An arginine on the C-terminal helix of RelE stands beside a hydrophobic patch that spreads onto the neighboring strands. This target is the mRNA-degrading toxin of the RelBE toxin-antitoxin system of Methylomagnum ishizawai. All structures and changes in binding described here were computed, and none was measured.

Target sequence: MVTISPQAAIAIRSLLPQDRNRIEYQTHLLARFPDDEYILRHVQRLTGEKSTYLLRATPELRILFRYEQGETEVLDVVAHRRLEKMFYSVY

Starting minibinder, 81 residues: MTEEELEKLAFKVLIEVFKRIRKRAKKKGKPFSALKNKPEIIQKAYEAMKKMGLGEDFIKLIKRDESLFYLAMIYMAKLNN

Predicted complex (target, then binder):
């Protein structure tokens, strides 16, 4: 079962239609995590968090989600460029 | 202050608060969870921003853009060794 957080819903609605369609398709695929080989090749677990993952959904978009015992919550969808911009700002 | 400058400052403050709370958990020998500590992390970041006169600005920013917390969470995970 896959649920979408309020923040993730806002982020998804703000995407251009092509990106939104791709993201929505991949959130449906997350119902088969951890069994989907495509998802497994593009996901990384966040160190320091139990059961939280970052999926490279497109070259630019990342899906942050939690998975526990067959239940997936999509927490946010973020642009890779925004991640880099914010990370750089700390220096 | 521009919105971009406010966002960058709030991110730095969130990171510093994250580090303090993670260090506290490590000192107690307990696993750290950003999601479980989210209310405290946000509250302590608010308190720090308030001391700089930006408390209400921080509240408005976080309510509009909760991604800032999640970006900080991802940053902290990539720093983890």
């Amino acid at each position: 079962m896959v649920t979408i957080s309020p923040q993730a819903a806002i982020a998804i609605r703000s995407l251009l239609p092509q990106d939104r369609n791709r993201i929505e398709y991949q959130t449906h695929l997350l119902a088969r995590f951890p069994d989907d080989e495509y998802i497994l090749r593009h996901v990384q677990r966040l160190t320091g968090e139990k059961s939280t993952y970052l999926l490279r959904a497109t070259p630019e978009l990342r899906i942050l989600f939690r998975y526990e015992q067959g239940e997936t919550e999509v927490l946010d969808v973020v642009a890779h460029r925004r991640l880099e911009k914010m990370f750089y700002s700390v220096y | 202050m521009t919105e971009e400058e406010l966002e960058k400052l709030a991110f730095k403050v969130l990171i510093e608060v994250f580090k303090r709370i993670r260090k506290r958990a490590k000192k107690k020998g307990k696993p750290f969870s950003a999601l479980k500590n989210k209310p405290e992390i946000i509250q302590k970041a608010y308190e720090a921003m308030k001391k700089m006169g930006l408390g209400e600005d921080f509240i408005k920013l976080i309510k509009r853009d909760e991604s800032l917390f999640y970006l900080a969470m991802i940053y902290m995970a990539k720093l983890n060794n």

The binder's fourth helix lay across the patch, with Tyr70, Leu71, Ile74 and Tyr75 facing it. Its first helix ran along the target's C-terminal helix, and a loop carrying Leu35 reached the strands. The binder's Glu7 and Asp65 both formed salt bridges with the arginine, target Arg82. Each step mutated the binder and was compared with the best design so far.

In step 1, Leu71Tyr/Met73Lys was computed to be unfavorable. Both mutations in the fourth helix kept the old contacts and added polar ones: the tyrosine hydrogen-bonded to the backbone of target Ala79, and the lysine paired with target Glu49. However, the binder's Ile74 lost target Phe87, and its Glu66 lost a backbone hydrogen bond to target Gln7. The new bonds may not have repaid the cost of burying polar groups.

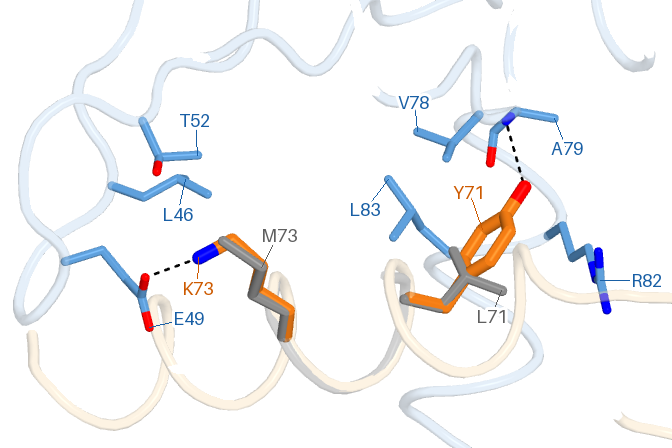
Leu71Tyr/Met73Lys near target Glu49, Ala79 and Arg82, with old side chains gray, new ones orange and target residues blue. Each close-up shows one of several predicted models, with close polar atoms joined by dashes; some don't hold up in repeat predictions, and the text doesn't count them.

Step 2, Leu71Met/Tyr75Phe, gave higher predicted affinity. Methionine retained leucine's contacts with target Val78, Arg82 and Leu83 and also reached Met86. Phenylalanine stayed against target Phe87 and Val90 and added Tyr91. A longer, flexible chain and a ring without a hydroxyl plausibly suited this greasy surface, though their contributions were not separated. Both were carried forward.

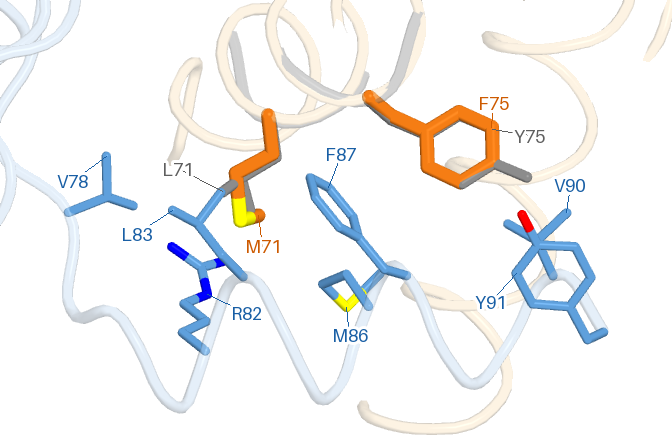
Leu71Met/Tyr75Phe with target Leu83, Met86, Phe87, Val90 and Tyr91.

The predicted effect of step 3, Glu7His/Ser67Arg/Met71Glu, was strongly negative. The binder's Ser67 had hydrogen-bonded to target Gln7 and Asp76; arginine bridged to Asp76 but brought positive charge close to target Arg82. That residue gained the new glutamate as a partner while losing its bridges to binder positions 7 and 65. Glutamate also gave up methionine's contacts with target Val78 and Met86. Repulsion and poorer hydrophobic packing probably compounded each other.

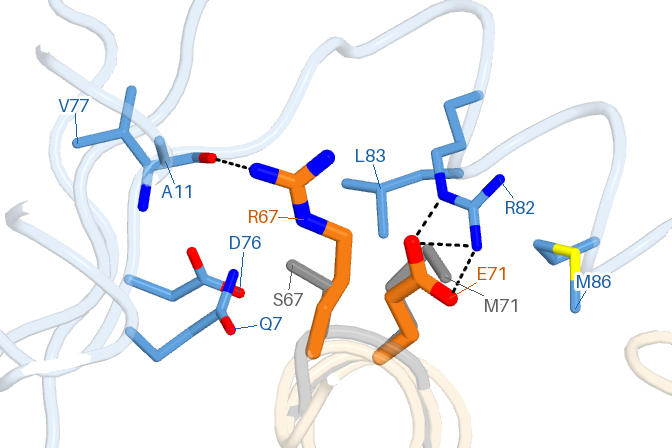
Ser67Arg and Met71Glu among target Gln7, Asp76, Arg82 and Leu83.

With Glu66Lys/Tyr70Trp in step 4, predicted affinity was lower. Lysine preserved the backbone hydrogen bond to target Gln7. Tryptophan covered target Leu64, Leu75 and Asp76 as tyrosine had, and hydrogen-bonded to Gln7, but the binder's Leu35 and Ile74 lost target Leu75 and Leu83, respectively. The larger ring may have displaced its neighbors, although the charge reversal could also have mattered.

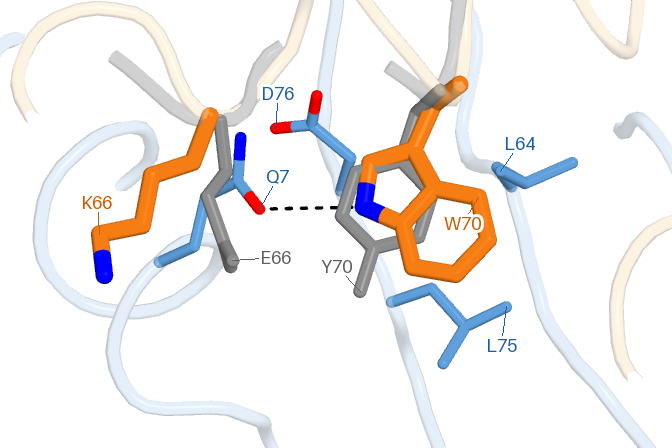
Glu66Lys/Tyr70Trp beside target Gln7, Leu64, Leu75 and Asp76.

Lys12Gln/Leu35Phe, step 5, was predicted to be neutral and was not kept. In the first helix, glutamine maintained lysine's hydrogen bond to the backbone of target Ser89. In the loop, phenylalanine rested on target Arg66 and Leu75, just as leucine had.

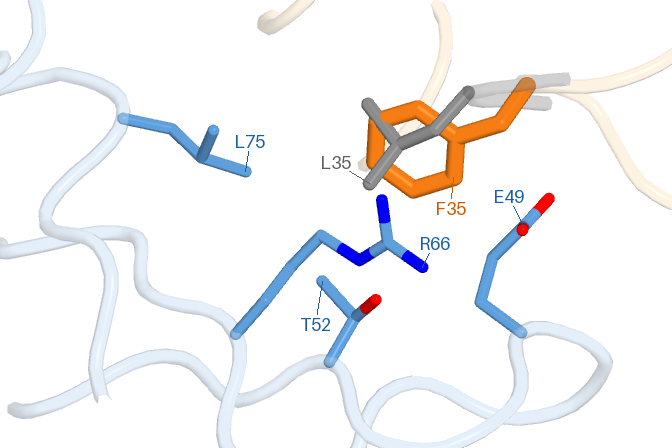
Leu35Phe near target Arg66 and Leu75.

Step 6, Phe11Ile/Met73Phe, was predicted to be deleterious. The binder's Phe11 had spanned target Met86, Phe87 and Val90, whereas isoleucine reached only Met86. The ring at position 73 added target Thr52 and Leu64, but Ile74 next to it lost target Phe87. Thinner coverage of the target's C-terminal helix was a likely cause.

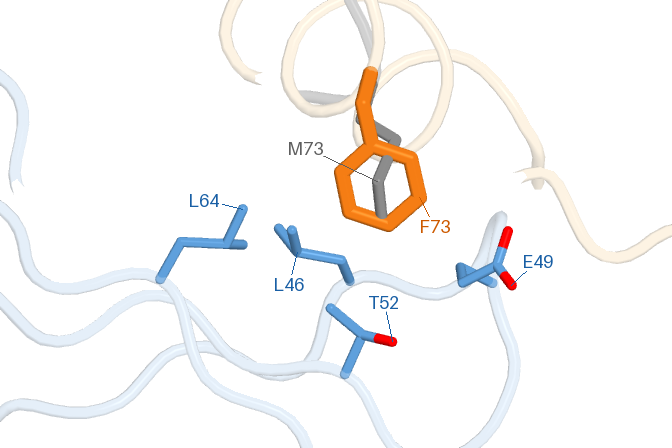
Met73Phe with target Leu46, Glu49, Thr52 and Leu64.

Step 7, Glu7Ala/Lys8Ile/Tyr70His, left predicted affinity about the same, and the mutations were set aside. Alanine removed a salt bridge to target Arg82, while isoleucine took over lysine's contact with target Ser89. Histidine lost target Gln7 but still covered Leu64 and Leu75 and hydrogen-bonded to Asp76, suggesting that a smaller polar ring could serve here.

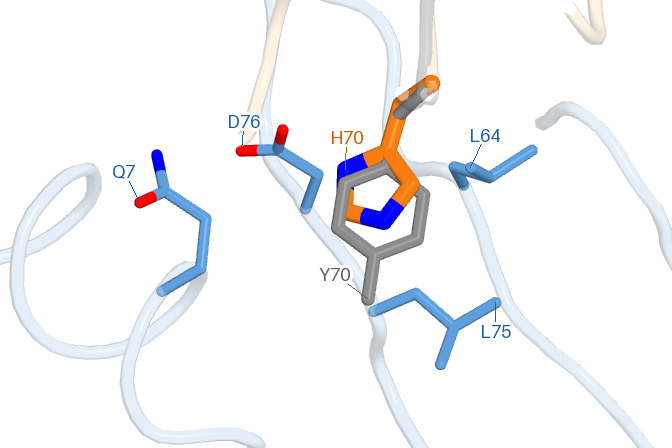
Tyr70His beside target Gln7, Leu64, Leu75 and Asp76.

In step 8, Lys12Gln/Phe18Met/Leu35Phe was predicted to be beneficial. Glutamine again held the backbone of target Ser89. The loop engaged target Glu49 more closely, with new hydrogen bonds from the binder's Ser33 and the backbone of Phe35, while its Met73 and Ile74 reached target Leu64. Only Phe18Met distinguished this design from step 5, yet neither residue at that first-helix position made a steady target contact. Its effect was presumably indirect, perhaps through the binder's internal packing. All three mutations joined the best design so far.

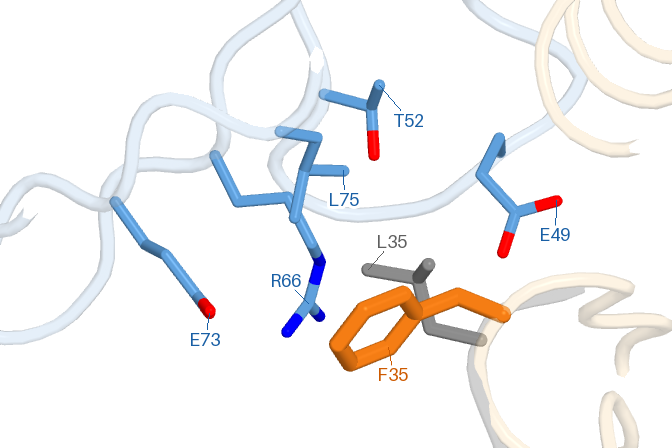
Leu35Phe among target Glu49, Arg66 and Leu75.

Glu4Asn/Asp65Asn lowered predicted affinity in step 9. The binder's Glu4, in the first helix, had paired with target Lys85, and its loop residue Asp65 with target Arg82. The uncharged amides sustained neither bridge, and backbone hydrogen bonds to target Gly48 and Glu49 also disappeared. This basic face seemed to favor acidic partners, though either mutation could have dominated.

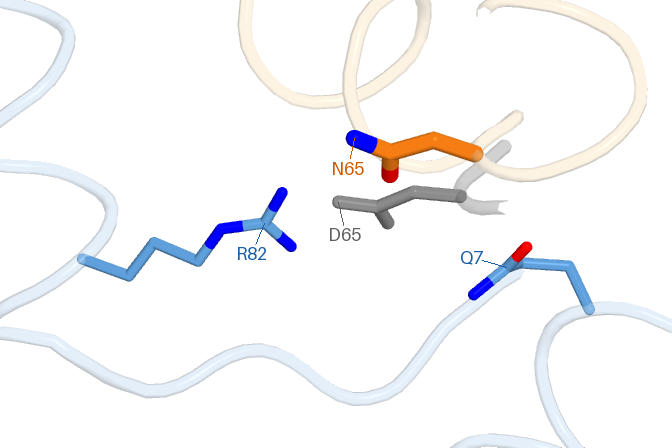
Asp65Asn near target Gln7 and Arg82.

For Glu7Ala/Ala77Ser in step 10, the predicted effect was negligible, so the best design so far stood. The bridge from position 7 to target Arg82 was lost again. Serine, near the end of the fourth helix, stayed against target Leu46 but exchanged Gly48, and a backbone hydrogen bond with it, for Thr47. That target loop appeared to accept either small residue.

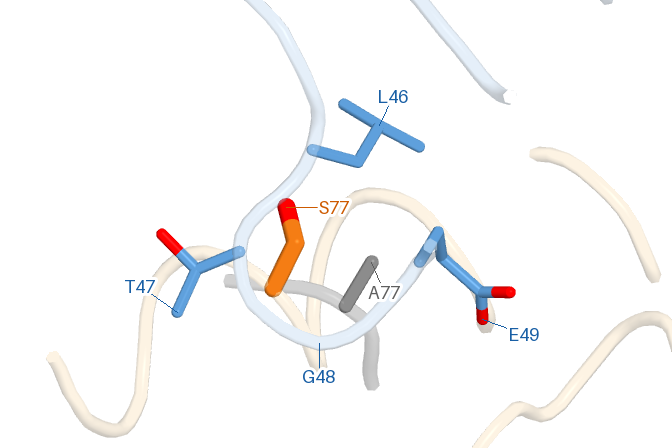
Ala77Ser beside target Leu46, Thr47 and Gly48.

Step 11, Glu7Ala/Lys8Ile, was computed to be neutral and was not adopted. Isoleucine touched target Met86 where lysine had touched Ser89, and the binder's Gln12 and Ile15 met target Val90. Repeated tolerance of Glu7Ala suggested that its salt bridge was dispensable, perhaps because the binder's Asp65 still paired with target Arg82.

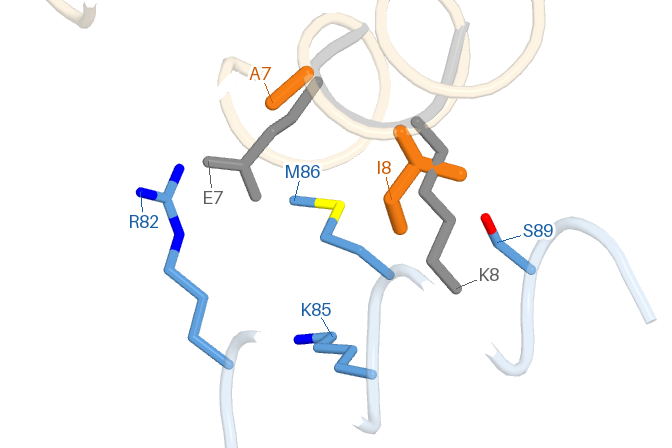
Glu7Ala/Lys8Ile along target Arg82, Lys85, Met86 and Ser89.

Predicted affinity hardly moved with Tyr70His/Ala77Ser/Leu79Ile in step 12, and nothing was carried forward. Histidine again hydrogen-bonded to target Asp76, and serine again lay against target Leu46 and Thr47. At position 79, leucine had made no steady contact and isoleucine only grazed target Tyr91.

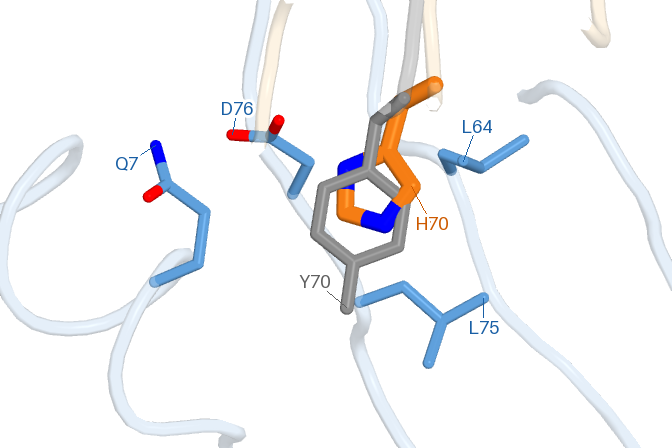
Tyr70His with target Gln7, Leu64, Leu75 and Asp76.

Step 13, Phe11Tyr/Ser67Leu, was computed to be strongly unfavorable. Leucine leaned on target Val78 and Arg82 but could not replace serine's hydrogen bonds to Gln7 and Asp76. Tyrosine kept target Met86 and Val90 but lost Phe87, as did the binder's Ile74. The result echoed steps 3 and 6, consistent with a preference for serine at 67 and phenylalanine at 11, although neither position was changed alone.

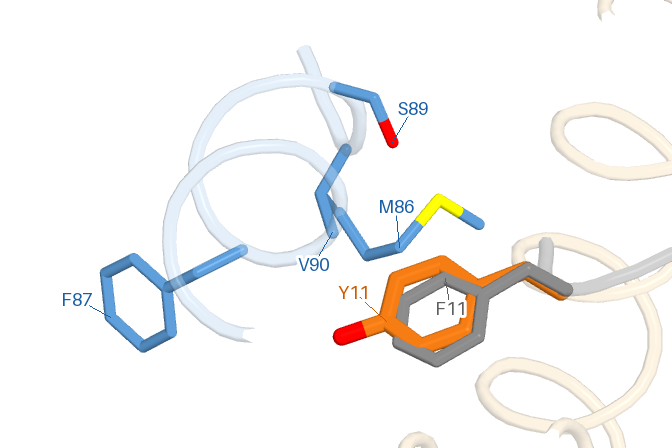
Phe11Tyr against target Met86, Phe87 and Val90.

In step 14, the predicted effect of Phe35Leu/Met71Leu was negative. Both mutations restored starting residues. Leu35 lost target Arg66 while gaining side-chain contact with Glu49, and Leu71 touched target Val78 instead of Met86. Losing the reach to Met86 would fit step 2, but the loop mutation may have shared responsibility.

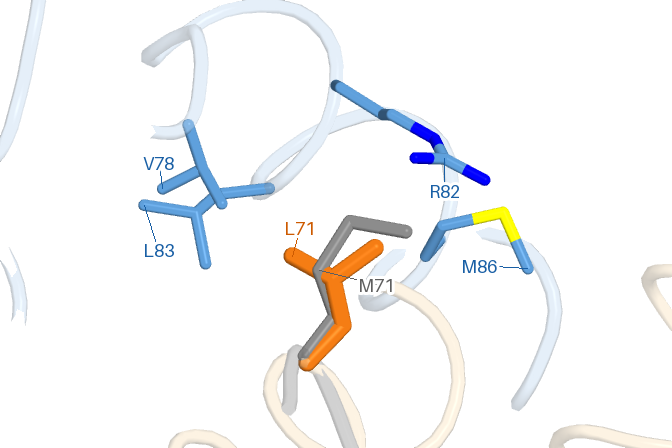
Met71Leu among target Val78, Arg82, Leu83 and Met86.

Phe35Leu/Met73Lys, step 15, gave much lower predicted affinity. Leucine retained only target Leu75, losing Arg66 and the backbone hydrogen bond to Glu49. Lysine bridged to target Glu49 and hydrogen-bonded to Thr52 but abandoned Leu64, and the binder's Ala77 came away from target Gly48. As in step 1, a charge at this edge of the hydrophobic patch may have cost more than its salt bridge returned.

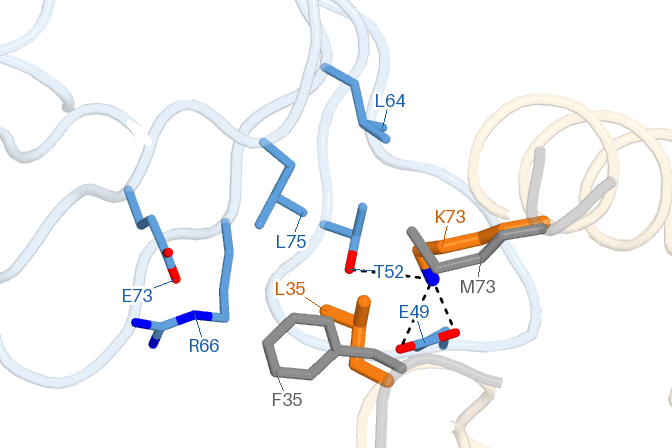
Phe35Leu/Met73Lys near target Glu49, Thr52, Leu64, Arg66 and Leu75.

In step 16, Glu7Ala/Phe35Leu/Met71Leu was predicted to be deleterious. Alanine removed the bridge to target Arg82, a loss tolerated earlier. This time Leu35 kept target Arg66, while Leu71 again missed target Met86. That shared feature with step 14 pointed toward position 71, without isolating it.

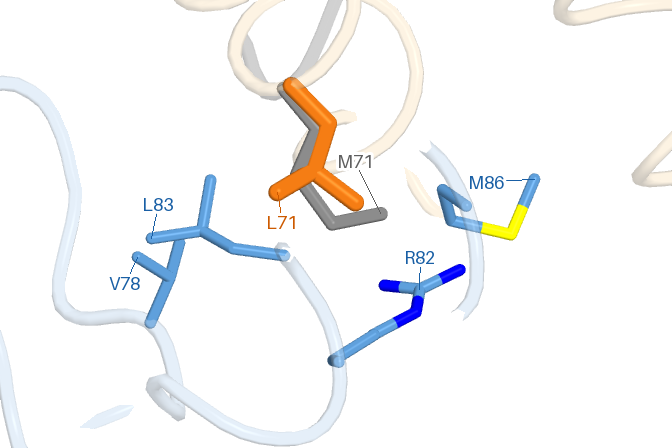
Met71Leu with target Val78, Arg82, Leu83 and Met86.

Step 17, Met71Ile/Phe75Tyr, produced no clear change in predicted affinity and was not retained. Unlike leucine, isoleucine preserved contact with target Met86, and it added Val78 and Phe87. Tyrosine matched phenylalanine's contacts with target Phe87 and Val90. Reaching Met86 may therefore have mattered more in step 2 than removing the hydroxyl.

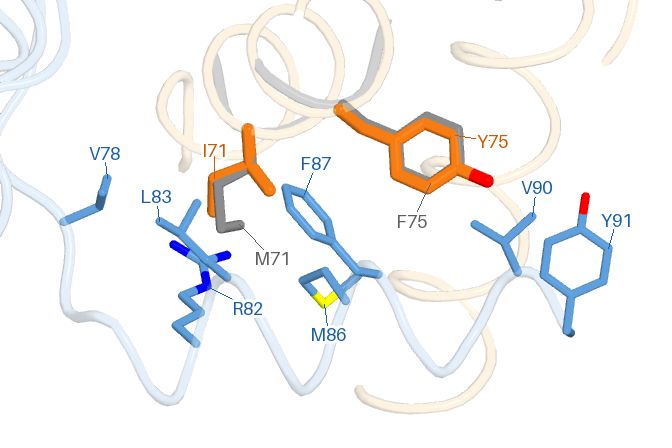
Met71Ile/Phe75Tyr beside target Val78, Met86, Phe87 and Val90.

The best design overall came from step 8 and carried Lys12Gln/Phe18Met/Leu35Phe/Leu71Met/Tyr75Phe. Its predicted affinity was much higher than that of the starting design, and its interface was modelled with confidence.

Final sequence: MTEEELEKLAFQVLIEVMKRIRKRAKKKGKPFSAFKNKPEIIQKAYEAMKKMGLGEDFIKLIKRDESLFYMAMIFMAKLNN

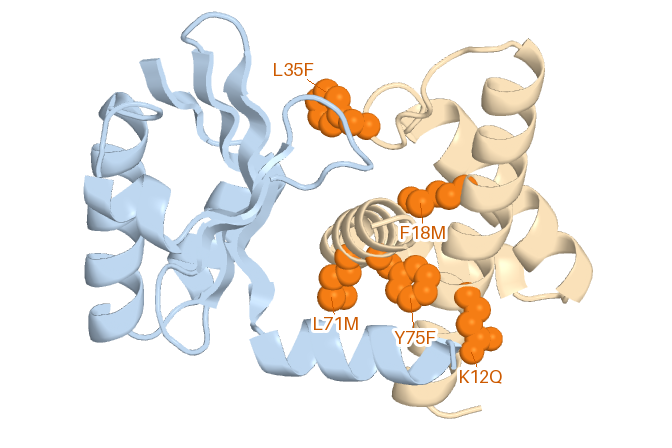
The final complex, with the target pale blue, the binder pale orange and side chains that differ from the start as orange spheres.

The predictions favored hydrophobic coverage of the target's C-terminal helix and adjacent strands. On the binder, that meant phenylalanine at 11, methionine or isoleucine at 71 reaching target Met86, and an aromatic ring at 75 over target Phe87 and Val90. The binder's Ile74, never mutated, sat centrally against target Leu54, Leu64 and Phe87. Tyrosine or histidine suited position 70, and methionine suited 73. Phenylalanine at 35 was favored in combination with methionine at 18, away from the interface.

Around this core, the predictions favored a small hydrogen-bonding serine at binder position 67 for target Gln7 and Asp76, and keeping the acidic pair at 4 and 65 for target Lys85 and Arg82. Binder positions 7, 8, 12, 77 and 79 tolerated the substitutions tried. Judging from mutations made in combination, the features to avoid were bulk or positive charge at 67, charge at 71 or 73, and any change that pulled the binder away from target Met86 and Phe87, even when it offered a new polar bond.